# Fitting an antibody to a MazG-like surface

A surface that mixes charged and oily side chains poses an awkward chemical problem. Its charges give up water reluctantly unless offered a polar partner, while its hydrophobic groups need a close fit. The site here, on a putative MazG-type NTP pyrophosphohydrolase catalytic core domain from a marine sediment metagenome, spread that mixture across helices and loops.

Target sequence: MDKDFDFKLAEPTELQVITRAIWNWANEIMPNRTPADAIKKLSMEEVPELWRSIKENGEVDEGEIADVLILALDICEMSCIDPAEAIHNKMVINMGRRWKFEHGVLQHED

Starting antibody Fv: VH: EVQLQQSGPELVQPGASVKISCKTSGYPFHRQTIHWVKQSHGKSLEWIGGIYPKNDETSYKQSFKDKATLTVDKSSSTAYMELNSLTSEDSAVYYCATHHFAYWGQGTLVTVSA VL: DILLTQSPAILSVSPGERVSFSCRASQSLRYGLHWFQQRINGSPRLLIEYIDVKVSGIPSRFSGSGSGTDFTLTINSVESEDIADYYCQQSYKLPLTFGSGTKLEIK

Backbone model:
């Protein structure tokens, strides 16, 4: 009797709650933002800052990686993408590939 | 801006069918479930079911499985609900809403005359 | 089906007063409890999702709280525009269900 769609409609996960909280917060402070705006901030600010934390401190900064995740989840919600489902579907594909190609000669001939 | 625009009020006879439309704009229609909700006069809200436009998958409350049929037209970003074999108990306002219920249509009044 | 019991059916308060709406579930909901406002002749309006996440654009006077089976919507200082019916709704199990509602009246 259980259908995949029925499970998507109920039993919210912590990831779904966090994603909605981020999106509602971002709507309040940046109501006119677009996915492109968030991608630009991710690439031009947050990823460089994450690299800087490794260069300067020898470790990944917890706050900087959190900023990356927050932006990625906001992008998902703005685009109506369920992040858990997207990751799951992609991991099913990745796990089905030839792994020795992953270890040195694998090109994602995407 | 997200908008859901429903078709106008219906006055119908018992035993007839009615098809309510819910035209959407301002978001990627294929990626969000459309829910349908019934509200009888002076009563609470009752979930009828939902449809996922990407693949037409549906889920219904058991009491509505033989009453309501949910469909979509992706080319026009429109969801439909057909109610069959109407009785006076089907007289209500019917709403469509997006998956998180953050956006609702304006409601469609269905009146089943005796 | 999960039953949501809202009490009282009617709350009557003066402007500026604090008011709390109660919703009790027949089983634990974890995060899956939400609050809606419906003004006369209007569509439902989502106020709070996942117990305490205020929806963008909703005034700061609204807040949600609770856990398990007992949940509360609070308006810290009631305004005349808050005259409406208020519903809780659960998304923990299908079918999705709504509470019976509480009408807010302003004296």
């Amino acid at each position: 009797m259980d259908k995949d769609f029925d499970f998507k409609l109920a039993e919210p996960t912590e990831l779904q709650v966090i994603t909605r909280a981020i999106w509602n917060w971002a709507n309040e402070i940046m109501p006119n933002r677009t996915p492109a705006d968030a991608i630009k901030k991710l690439s031009m600010e947050e990823v460089p800052e994450l690299w800087r934390s490794i260069k300067e401190n020898g470790e990944v900064d917890e706050g900087e990686i959190a900023d990356v995740l927050i932006l990625a989840l906001d992008i998902c919600e703005m685009s109506c993408i369920d992040p858990a489902e997207a990751i799951h579907n992609k991991m099913v594909i990745n796990m089905g590939r030839r792994w020795k190609f992953e270890h040195g000669v694998l090109q994602h001939e995407d | 801006e997200v908008q859901l625009q429903q078709s106008g009020p219906e006055l119908v006879q018992p035993g007839a069918s009615v098809k309510i439309s819910c035209k959407t704009s301002g978001y990627p229609f294929h990626r969000q479930t459309i829910h349908w909700v019934k509200q009888s006069h002076g009563k609470s809200l009752e979930w009828i079911g939902g449809i996922y436009p990407k693949n037409d998958e549906t889920s219904y409350k058991q009491s509505f499985k033989d009453k309501a049929t949910l469909t979509v037209d992706k080319s026009s970003s429109t969801a439909y609900m057909e109610l069959n074999s109407l009785t006076s108990e089907d007289s209500a306002v019917y709403y469509c809403a997006t998956h998180h219920f953050a956006y609702w249509g304006q409601g469609t009044l269905v009146t089943v005359s005796a | 089906d999960i039953l949501l019991t809202q009490s009282p059916a009617i709350l009557s308060v003066s402007p500026g007063e604090r008011v709390s709406f109660s919703c009790r579930a027949s089983q634990s909901l974890r995060y899956g409890l939400h609050w809606f406002q419906q003004r006369i002749n209007g569509s439902p309006r989502l106020l709070i999702e996942y117990i305490d996440v205020k929806v963008s654009g909703i005034p700061s006077r609204f807040s949600g709280s609770g856990s398990g089976t007992d949940f509360t919507l609070t308006i810290n200082s009631v305004e005349s525009e808050d005259i409406a019916d208020y519903y809780c709704q659960q998304s923990y199990k299908l079918p999705l269900t709504f509470g019976s509602g509480t009408k807010l009246e302003i004296k």

Every structure below was modelled, and every gain, loss or tie was a computed estimate, not a measurement. Residues are numbered sequentially along each chain, without a standard antibody scheme.

In the starting model, the heavy chain met the target around Phe5, Leu9 and Cys80, and its His100 reached Arg20 and Glu77. The light chain lay along the helix bearing Val17, Arg20 and Asn24, and made backbone hydrogen bonds with Glu11. Each variant was built on the best design so far, called the reference, and compared with it.

## Heavy-chain Pro28Tyr

Relative to the reference, heavy-chain Pro28Tyr was predicted to be strongly detrimental to binding. The CDR-H1 proline had packed against the target's Cys80. Tyrosine is larger and frees the backbone, but the variant could not be placed reliably, so its contacts offered no explanation.

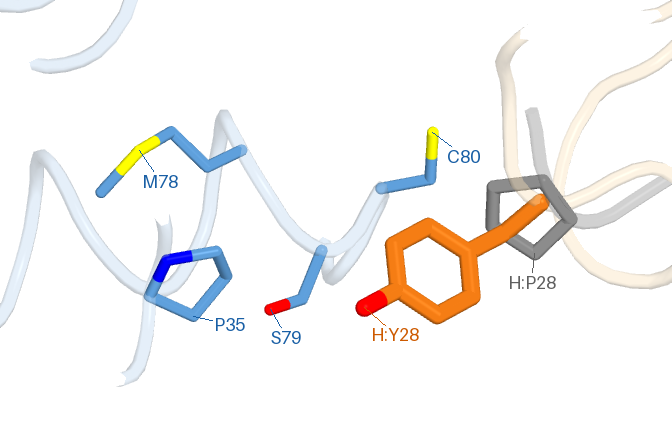
Heavy-chain Pro28Tyr near the target's Ser79 and Cys80, with the old side chain gray, the new one orange and target residues blue. Throughout, dashed lines are the polar contacts of just the one model drawn; the text follows the consensus of the predictions, so the two can differ.

## Heavy-chain Gly50His with light-chain Tyr31Ile, Ser56Asp and Leu94Phe

All told, the variant with heavy-chain Gly50His and light-chain Tyr31Ile, Ser56Asp and Leu94Phe was predicted to bind far more weakly. Its position on the target was uncertain. Gly50 had grazed the target's Phe5, Tyr31 had covered Glu14 and Val17, and Leu94 had rested on Asp6, Leu9 and Ala10. Ser56 had hydrogen-bonded to the target's Glu28, which an aspartate might repel, though no substitution could be singled out.

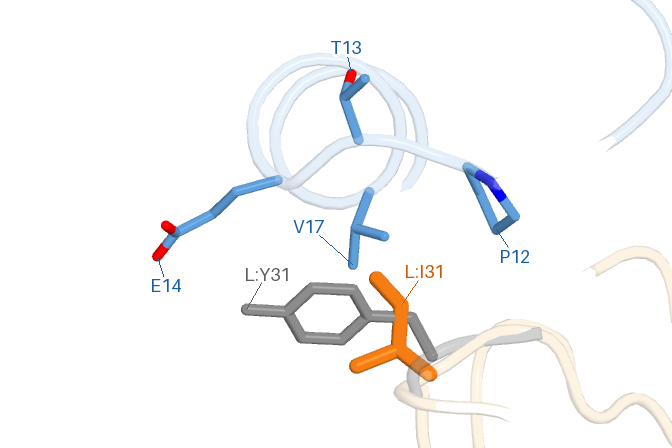
Light-chain Tyr31Ile, laid onto the earlier pose, near the target's Glu14 and Val17.

## Heavy-chain Pro28Tyr with light-chain Val53Ile

Pairing heavy-chain Pro28Tyr with light-chain Val53Ile was a major computed setback. Val53, in CDR-L2, had touched the target's Ala21, but no dependable complex emerged to show the isoleucine's contacts. Since Pro28Tyr had fared badly alone, this said little about Val53Ile.

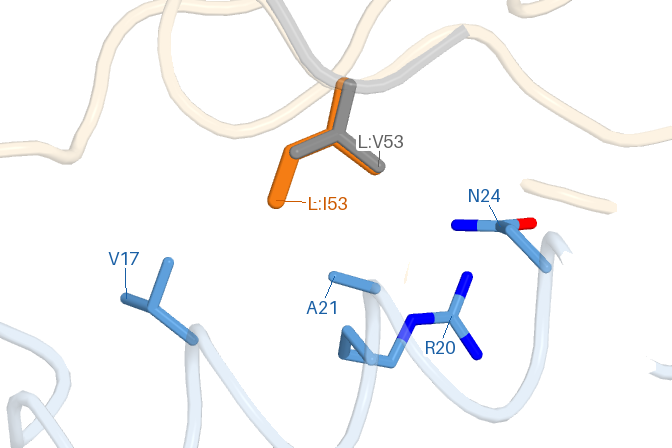
Light-chain Val53Ile near the target's Arg20, Ala21 and Asn24.

## Heavy-chain His99Arg

Once heavy-chain His99Arg was made, the predicted interaction was severely undermined. The CDR-H3 histidine had packed on the target's Leu9. A longer, charged side chain may have been hard to accommodate in these surroundings, but the model was too uncertain to tell.

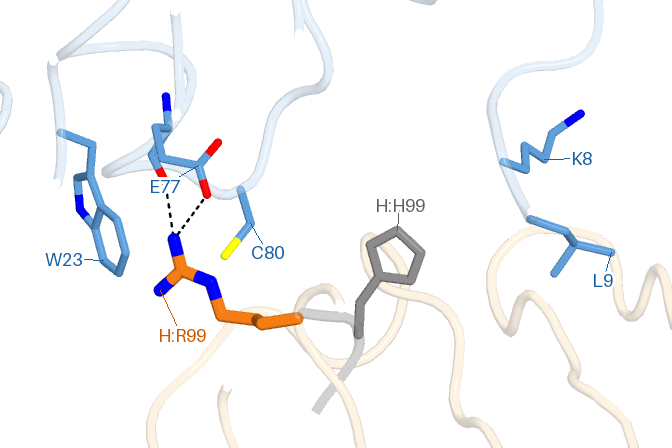
Heavy-chain His99Arg near the target's Lys8, Leu9 and Glu77.

## Light-chain Leu96Met

Light-chain Leu96Met was expected to do considerable harm to binding. This CDR-L3 leucine had only brushed the target's Leu9. Methionine is also hydrophobic, though unbranched and more flexible. No trustworthy pose resulted, and so light a contact did not explain the loss.

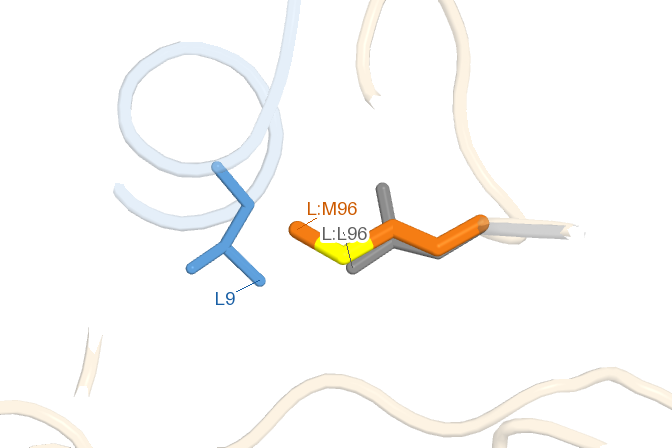
Light-chain Leu96Met, laid onto the earlier pose, beside the target's Leu9.

## Heavy-chain Arg31Val and His99Trp

The heavy-chain Arg31Val and His99Trp variant was predicted to bind much more weakly, and had no settled placement. Arg31 had hydrogen-bonded to the backbone of the target's Ser79 while lying against Cys80 and Ile81. Valine's side chain cannot make that bond, and tryptophan may have crowded the target's Leu9. Either could have contributed.

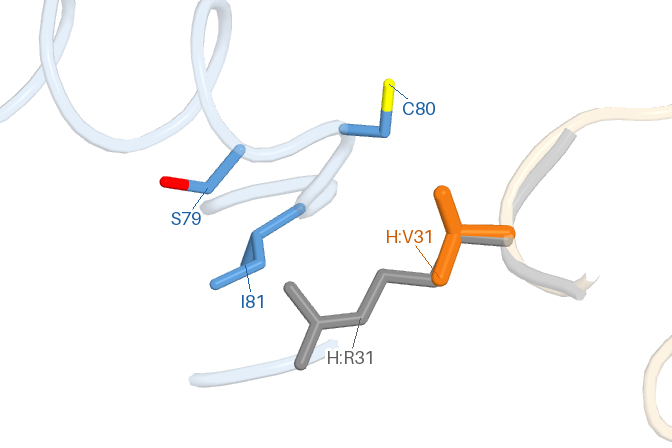
Heavy-chain Arg31Val, laid onto the earlier pose, near the target's Ser79, Cys80 and Ile81.

## Heavy-chain Ala102Asp with light-chain Val53Ile

Heavy-chain Ala102Asp with light-chain Val53Ile was a predicted improvement, and became the reference. Ala102 in CDR-H3 had hardly reached the target's Arg20, whereas aspartate formed a salt bridge with it. The longer Ile53 kept the contact with the target's Ala21 and extended to Asn24. Light-chain Tyr31 also gained a hydrogen bond to Glu14. Charge pairing and fuller packing were both plausible benefits, and their shares could not be separated.

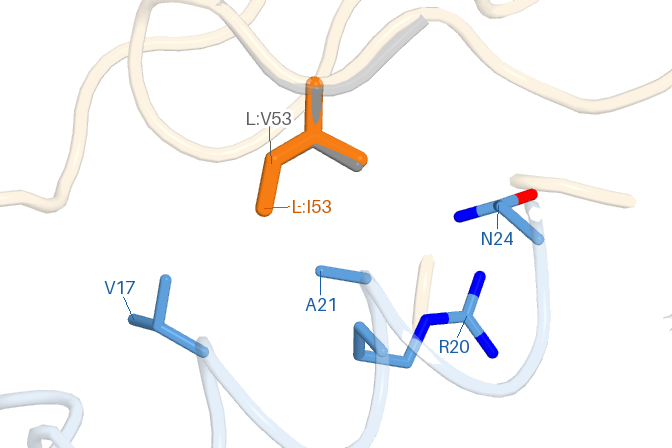
Light-chain Val53Ile beside the target's Val17, Arg20, Ala21 and Asn24.

## Heavy-chain Ile51Leu with light-chain Tyr50Gln, Ile53Gly and Val55Asn

With heavy-chain Ile51Leu and light-chain Tyr50Gln, Ile53Gly and Val55Asn in place, the modelled interaction was badly weakened. Gln50 still met the target's Val17 and Arg20 but lost the tyrosine's contact with Pro12. Gly53 gave up Ala21 and Asn24, Asn55 only skimmed the helix, and Leu51 made no lasting contact.

Light-chain Ser56 also lost its hydrogen bonds to the target's Asn24 and Glu28. New bonds elsewhere, including those from heavy-chain Tyr52 and Lys54 to Glu85, apparently could not offset a loosened CDR-L2.

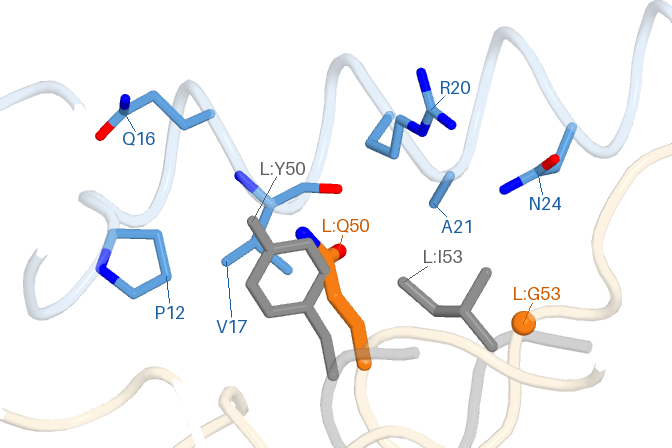
Light-chain Tyr50Gln and Ile53Gly near the target's Pro12, Val17, Arg20, Ala21 and Asn24.

## Heavy-chain His99Arg and Asp102Ala

Together, heavy-chain His99Arg and Asp102Ala were computed to be highly detrimental relative to the reference. Arg99 traded packing on the target's Leu9 for packing on Lys8 and hydrogen bonds to the backbone of Phe7 and Lys8, but formed no salt bridge. Ala102 forfeited the one to Arg20. That lost charge pair was a plausible cost, although His99Arg had also done poorly alone.

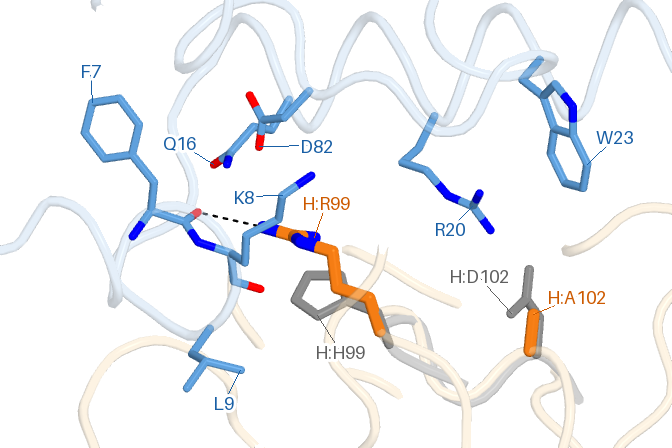
Heavy-chain His99Arg and Asp102Ala with the target's Phe7, Lys8, Leu9 and Arg20.

## Heavy-chain Ile51Pro

Overall, the heavy-chain Ile51Pro variant was expected to bind far more weakly. The CDR-H2 isoleucine had made only glancing contact with the target's Phe5, and the variant gave no reliable pose. Proline removes a backbone hydrogen-bond donor and restricts the chain, so it may have distorted the loop's base.

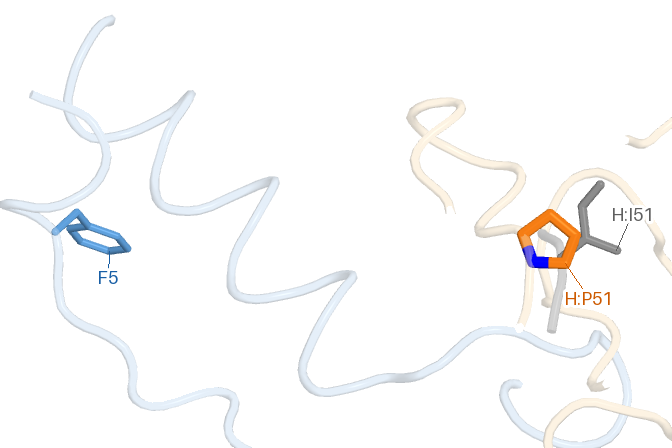
Heavy-chain Ile51Pro near the target's Phe5.

## Heavy-chain Glu57Lys

Heavy-chain Glu57Lys was an improvement in the predictions and was carried forward. Both side chains packed on the target's Phe5 from CDR-H2, and light-chain Tyr31 lost its hydrogen bond to Glu14, so the contacts did not explain the gain. Charge might, since the target's Asp2, Asp4 and Asp6 made this stretch a more natural neighbour for lysine than for glutamate.

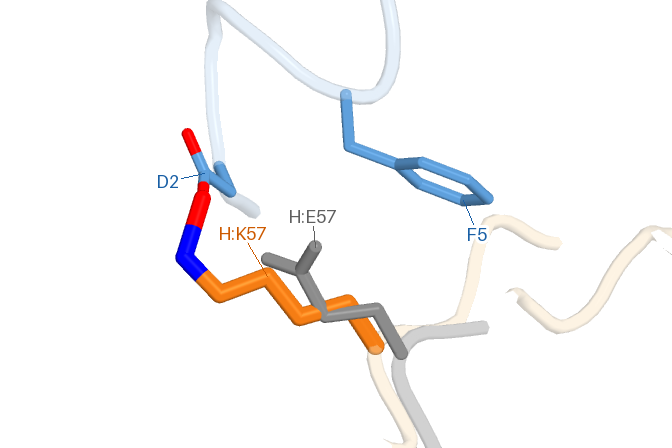
Heavy-chain Glu57Lys near the target's Asp2 and Phe5.

## Heavy-chain Tyr103Ser with light-chain Tyr50Pro

Once heavy-chain Tyr103Ser and light-chain Tyr50Pro were made, predicted binding fell sharply. Position 103 had no consistent target contact either way. Tyr50 had spanned the target's Pro12, Val17 and Arg20, while proline scarcely reached Val17. Light-chain Tyr31 and Ile51 picked up packing on Pro12 and Val17 respectively, but seemingly could not replace the ring. An indirect cost from Tyr103Ser remained possible.

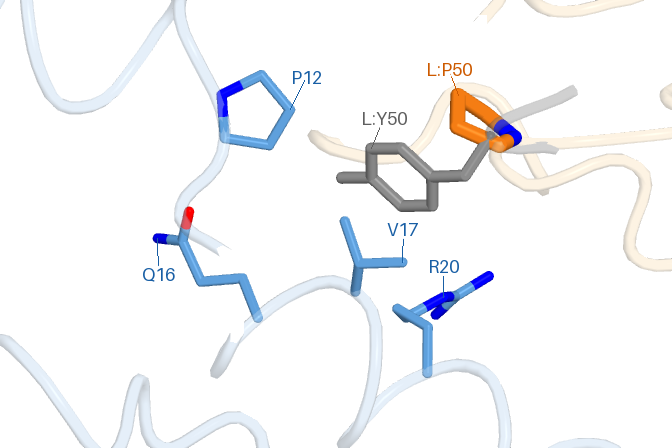
Light-chain Tyr50Pro near the target's Pro12, Val17 and Arg20.

## Heavy-chain Arg31His and Tyr52Lys

Heavy-chain Arg31His with Tyr52Lys was predicted to be very damaging to binding, and left the complex poorly defined. Histidine may have been too short to keep arginine's bond to the target's Ser79 backbone, while lysine removed an aromatic partner for Phe5. Neither explanation could be checked.

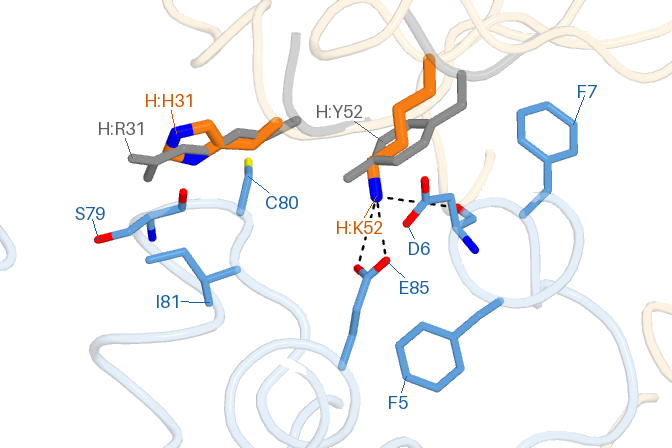
Heavy-chain Arg31His and Tyr52Lys with the target's Phe5, Ser79, Cys80 and Ile81.

## Heavy-chain Gly50Phe and His100Leu

On balance, the heavy-chain Gly50Phe and His100Leu variant was computed to bind much more weakly. No credible arrangement emerged. His100 had packed against the target's Arg20, a polar setting that may suit leucine poorly. Gly50, lightly touching Phe5, may have left no room for a ring, which would also fit the earlier variant containing Gly50His.

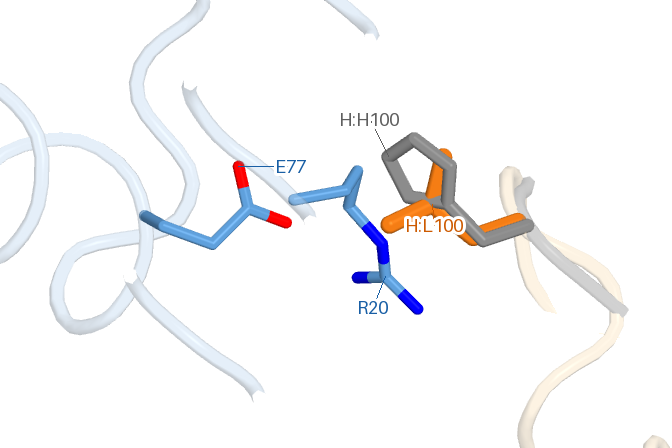
Heavy-chain His100Leu, laid onto the earlier pose, near the target's Arg20 and Glu77.

## Heavy-chain Pro28Tyr, Pro53Val, Thr58Asp and His99Arg

The combination of heavy-chain Pro28Tyr, Pro53Val, Thr58Asp and His99Arg was a predicted improvement, and became the reference. Tyr28 packed on the target's Ser79 as well as Cys80. Arg99 left Leu9, packed on Phe7 and formed a salt bridge with Asp82. Neither Val53 nor Asp58 touched the target steadily, but neighbouring Tyr52 gained packing on Phe7 and Glu85 and a hydrogen bond to the latter. Heavy-chain Gln32 and Thr33 lost packing.

Pro28Tyr and His99Arg had each fared badly alone in the starting design, so their value apparently depended on context. The altered CDR-H2 or the previously retained substitutions may have allowed a different fit, but no single change could be credited.

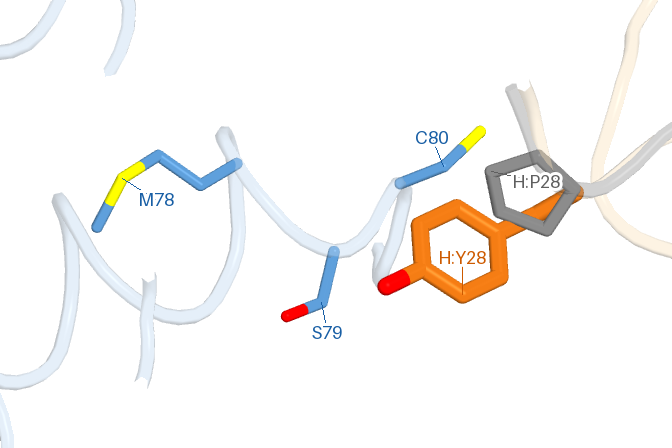
Heavy-chain Pro28Tyr beside the target's Met78, Ser79 and Cys80.

## Light-chain Tyr50Val and Ile53Leu

After light-chain Tyr50Val and Ile53Leu, the modelled interaction was greatly undermined. Val50 retained only the target's Val17, abandoning Pro12 and Arg20. Leu53 kept Ala21 but exchanged Asn24 for Arg20. Among other shifts, light-chain Tyr92 lost its backbone bond to Glu11, and heavy-chain Tyr52 moved its packing from Phe7 and Glu85 to Lys8. Again, a smaller residue at light-chain position 50 appeared to cover too little.

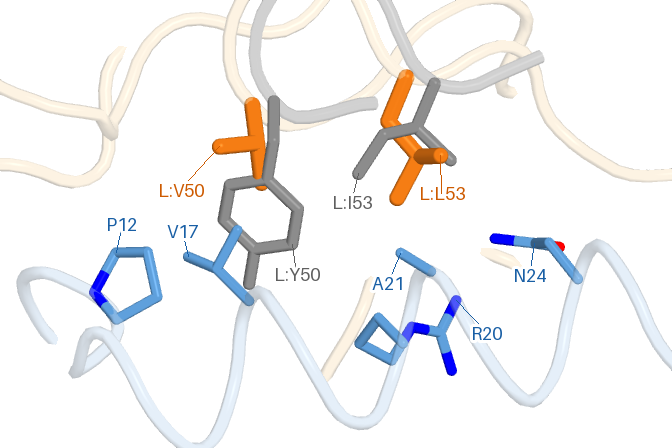
Light-chain Tyr50Val and Ile53Leu near the target's Pro12, Val17, Arg20, Ala21 and Asn24.

## Light-chain Arg30Lys

Light-chain Arg30Lys was predicted to be roughly neutral for binding, and the reference stayed as it was. The CDR-L1 arginine had just grazed the target's Pro12, and lysine made no persistent contact. Keeping the charge at such a peripheral position probably changed little.

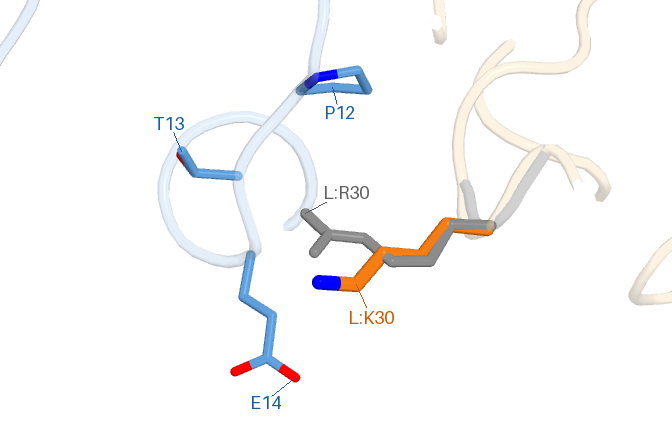
Light-chain Arg30Lys near the target's Pro12, Thr13 and Glu14.

## Heavy-chain Arg31Tyr and Arg99His with light-chain Gly32Trp and Tyr50Leu

All told, the variant carrying heavy-chain Arg31Tyr and Arg99His and light-chain Gly32Trp and Tyr50Leu was expected to bind far more weakly. It could not be positioned with confidence. It removed the arginines that had bonded to the target's Ser79 and Asp82, along with the ring covering Pro12, Val17 and Arg20. It also put tryptophan where glycine had brushed Pro12. Any of these could have mattered.

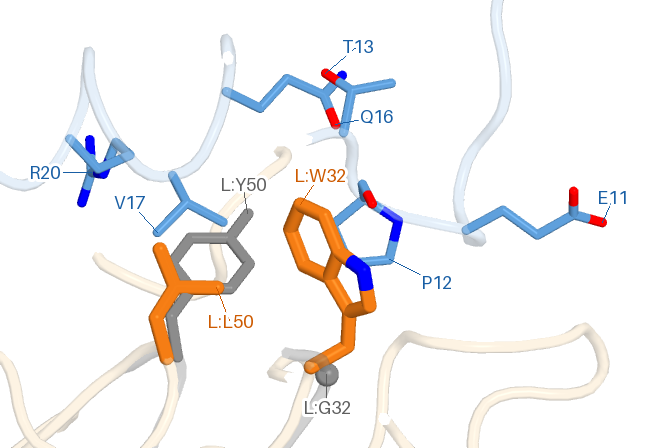
Light-chain Tyr50Leu and Gly32Trp, laid onto the earlier pose, near the target's Pro12, Val17 and Arg20.

## The resulting design

The best design carried heavy-chain Pro28Tyr, Pro53Val, Glu57Lys, Thr58Asp, His99Arg and Ala102Asp, plus light-chain Val53Ile. It was predicted to be far better than the start, with a confidently modelled interface.

Final sequence: VH: EVQLQQSGPELVQPGASVKISCKTSGYYFHRQTIHWVKQSHGKSLEWIGGIYVKNDKDSYKQSFKDKATLTVDKSSSTAYMELNSLTSEDSAVYYCATRHFDYWGQGTLVTVSA VL: DILLTQSPAILSVSPGERVSFSCRASQSLRYGLHWFQQRINGSPRLLIEYIDIKVSGIPSRFSGSGSGTDFTLTINSVESEDIADYYCQQSYKLPLTFGSGTKLEIK

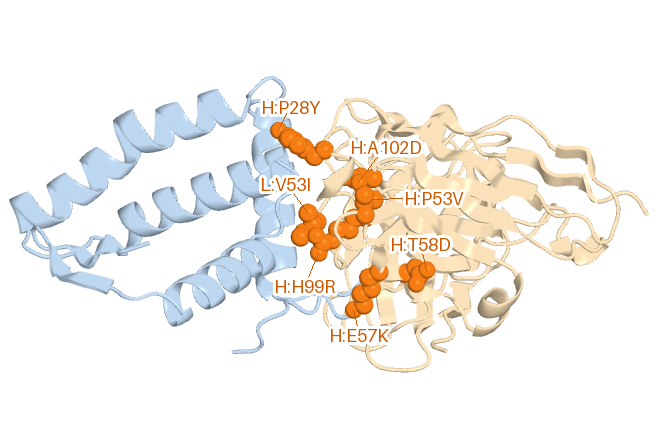
The final complex, with the target pale blue, the binder pale orange and side chains that differ from the start as orange spheres.

## What this target wants from a binder

The predictions favored complementary charges. In the final model, the target's Arg20 paired with heavy-chain Asp102 and light-chain Glu49, with heavy-chain His100 packed alongside. The target's Asp6, Asp82 and Glu85 paired with heavy-chain Lys57, Arg99 and Lys54 respectively. Only Glu57Lys was a gain in isolation, and Arg99 appeared in an improved design only when it reached Asp82.

They also favored broad side chains for packing: light-chain Tyr50 across the target's Pro12, Val17 and Arg20, light-chain Tyr31 and Ile53 along the same helix, and heavy-chain Tyr52 against Phe7. Heavy-chain His35 and Trp47 covered Leu9, while Tyr28, in the right context, lay against Ser79 and Cys80. Hydrogen bonds ran from heavy-chain Arg31 to the target's Ser79, from light-chain Ser56 to Asn24 and Glu28, and from the backbone of light-chain Ser91 and Tyr92 to Glu11.

The predictions disfavored variants that shrank light-chain Tyr50, replaced heavy-chain Arg31, or put bulk at heavy-chain Gly50 or light-chain Gly32, although those changes always came with others. Heavy-chain Ile51Pro and light-chain Leu96Met were each costly alone, so even positions with little target contact called for caution.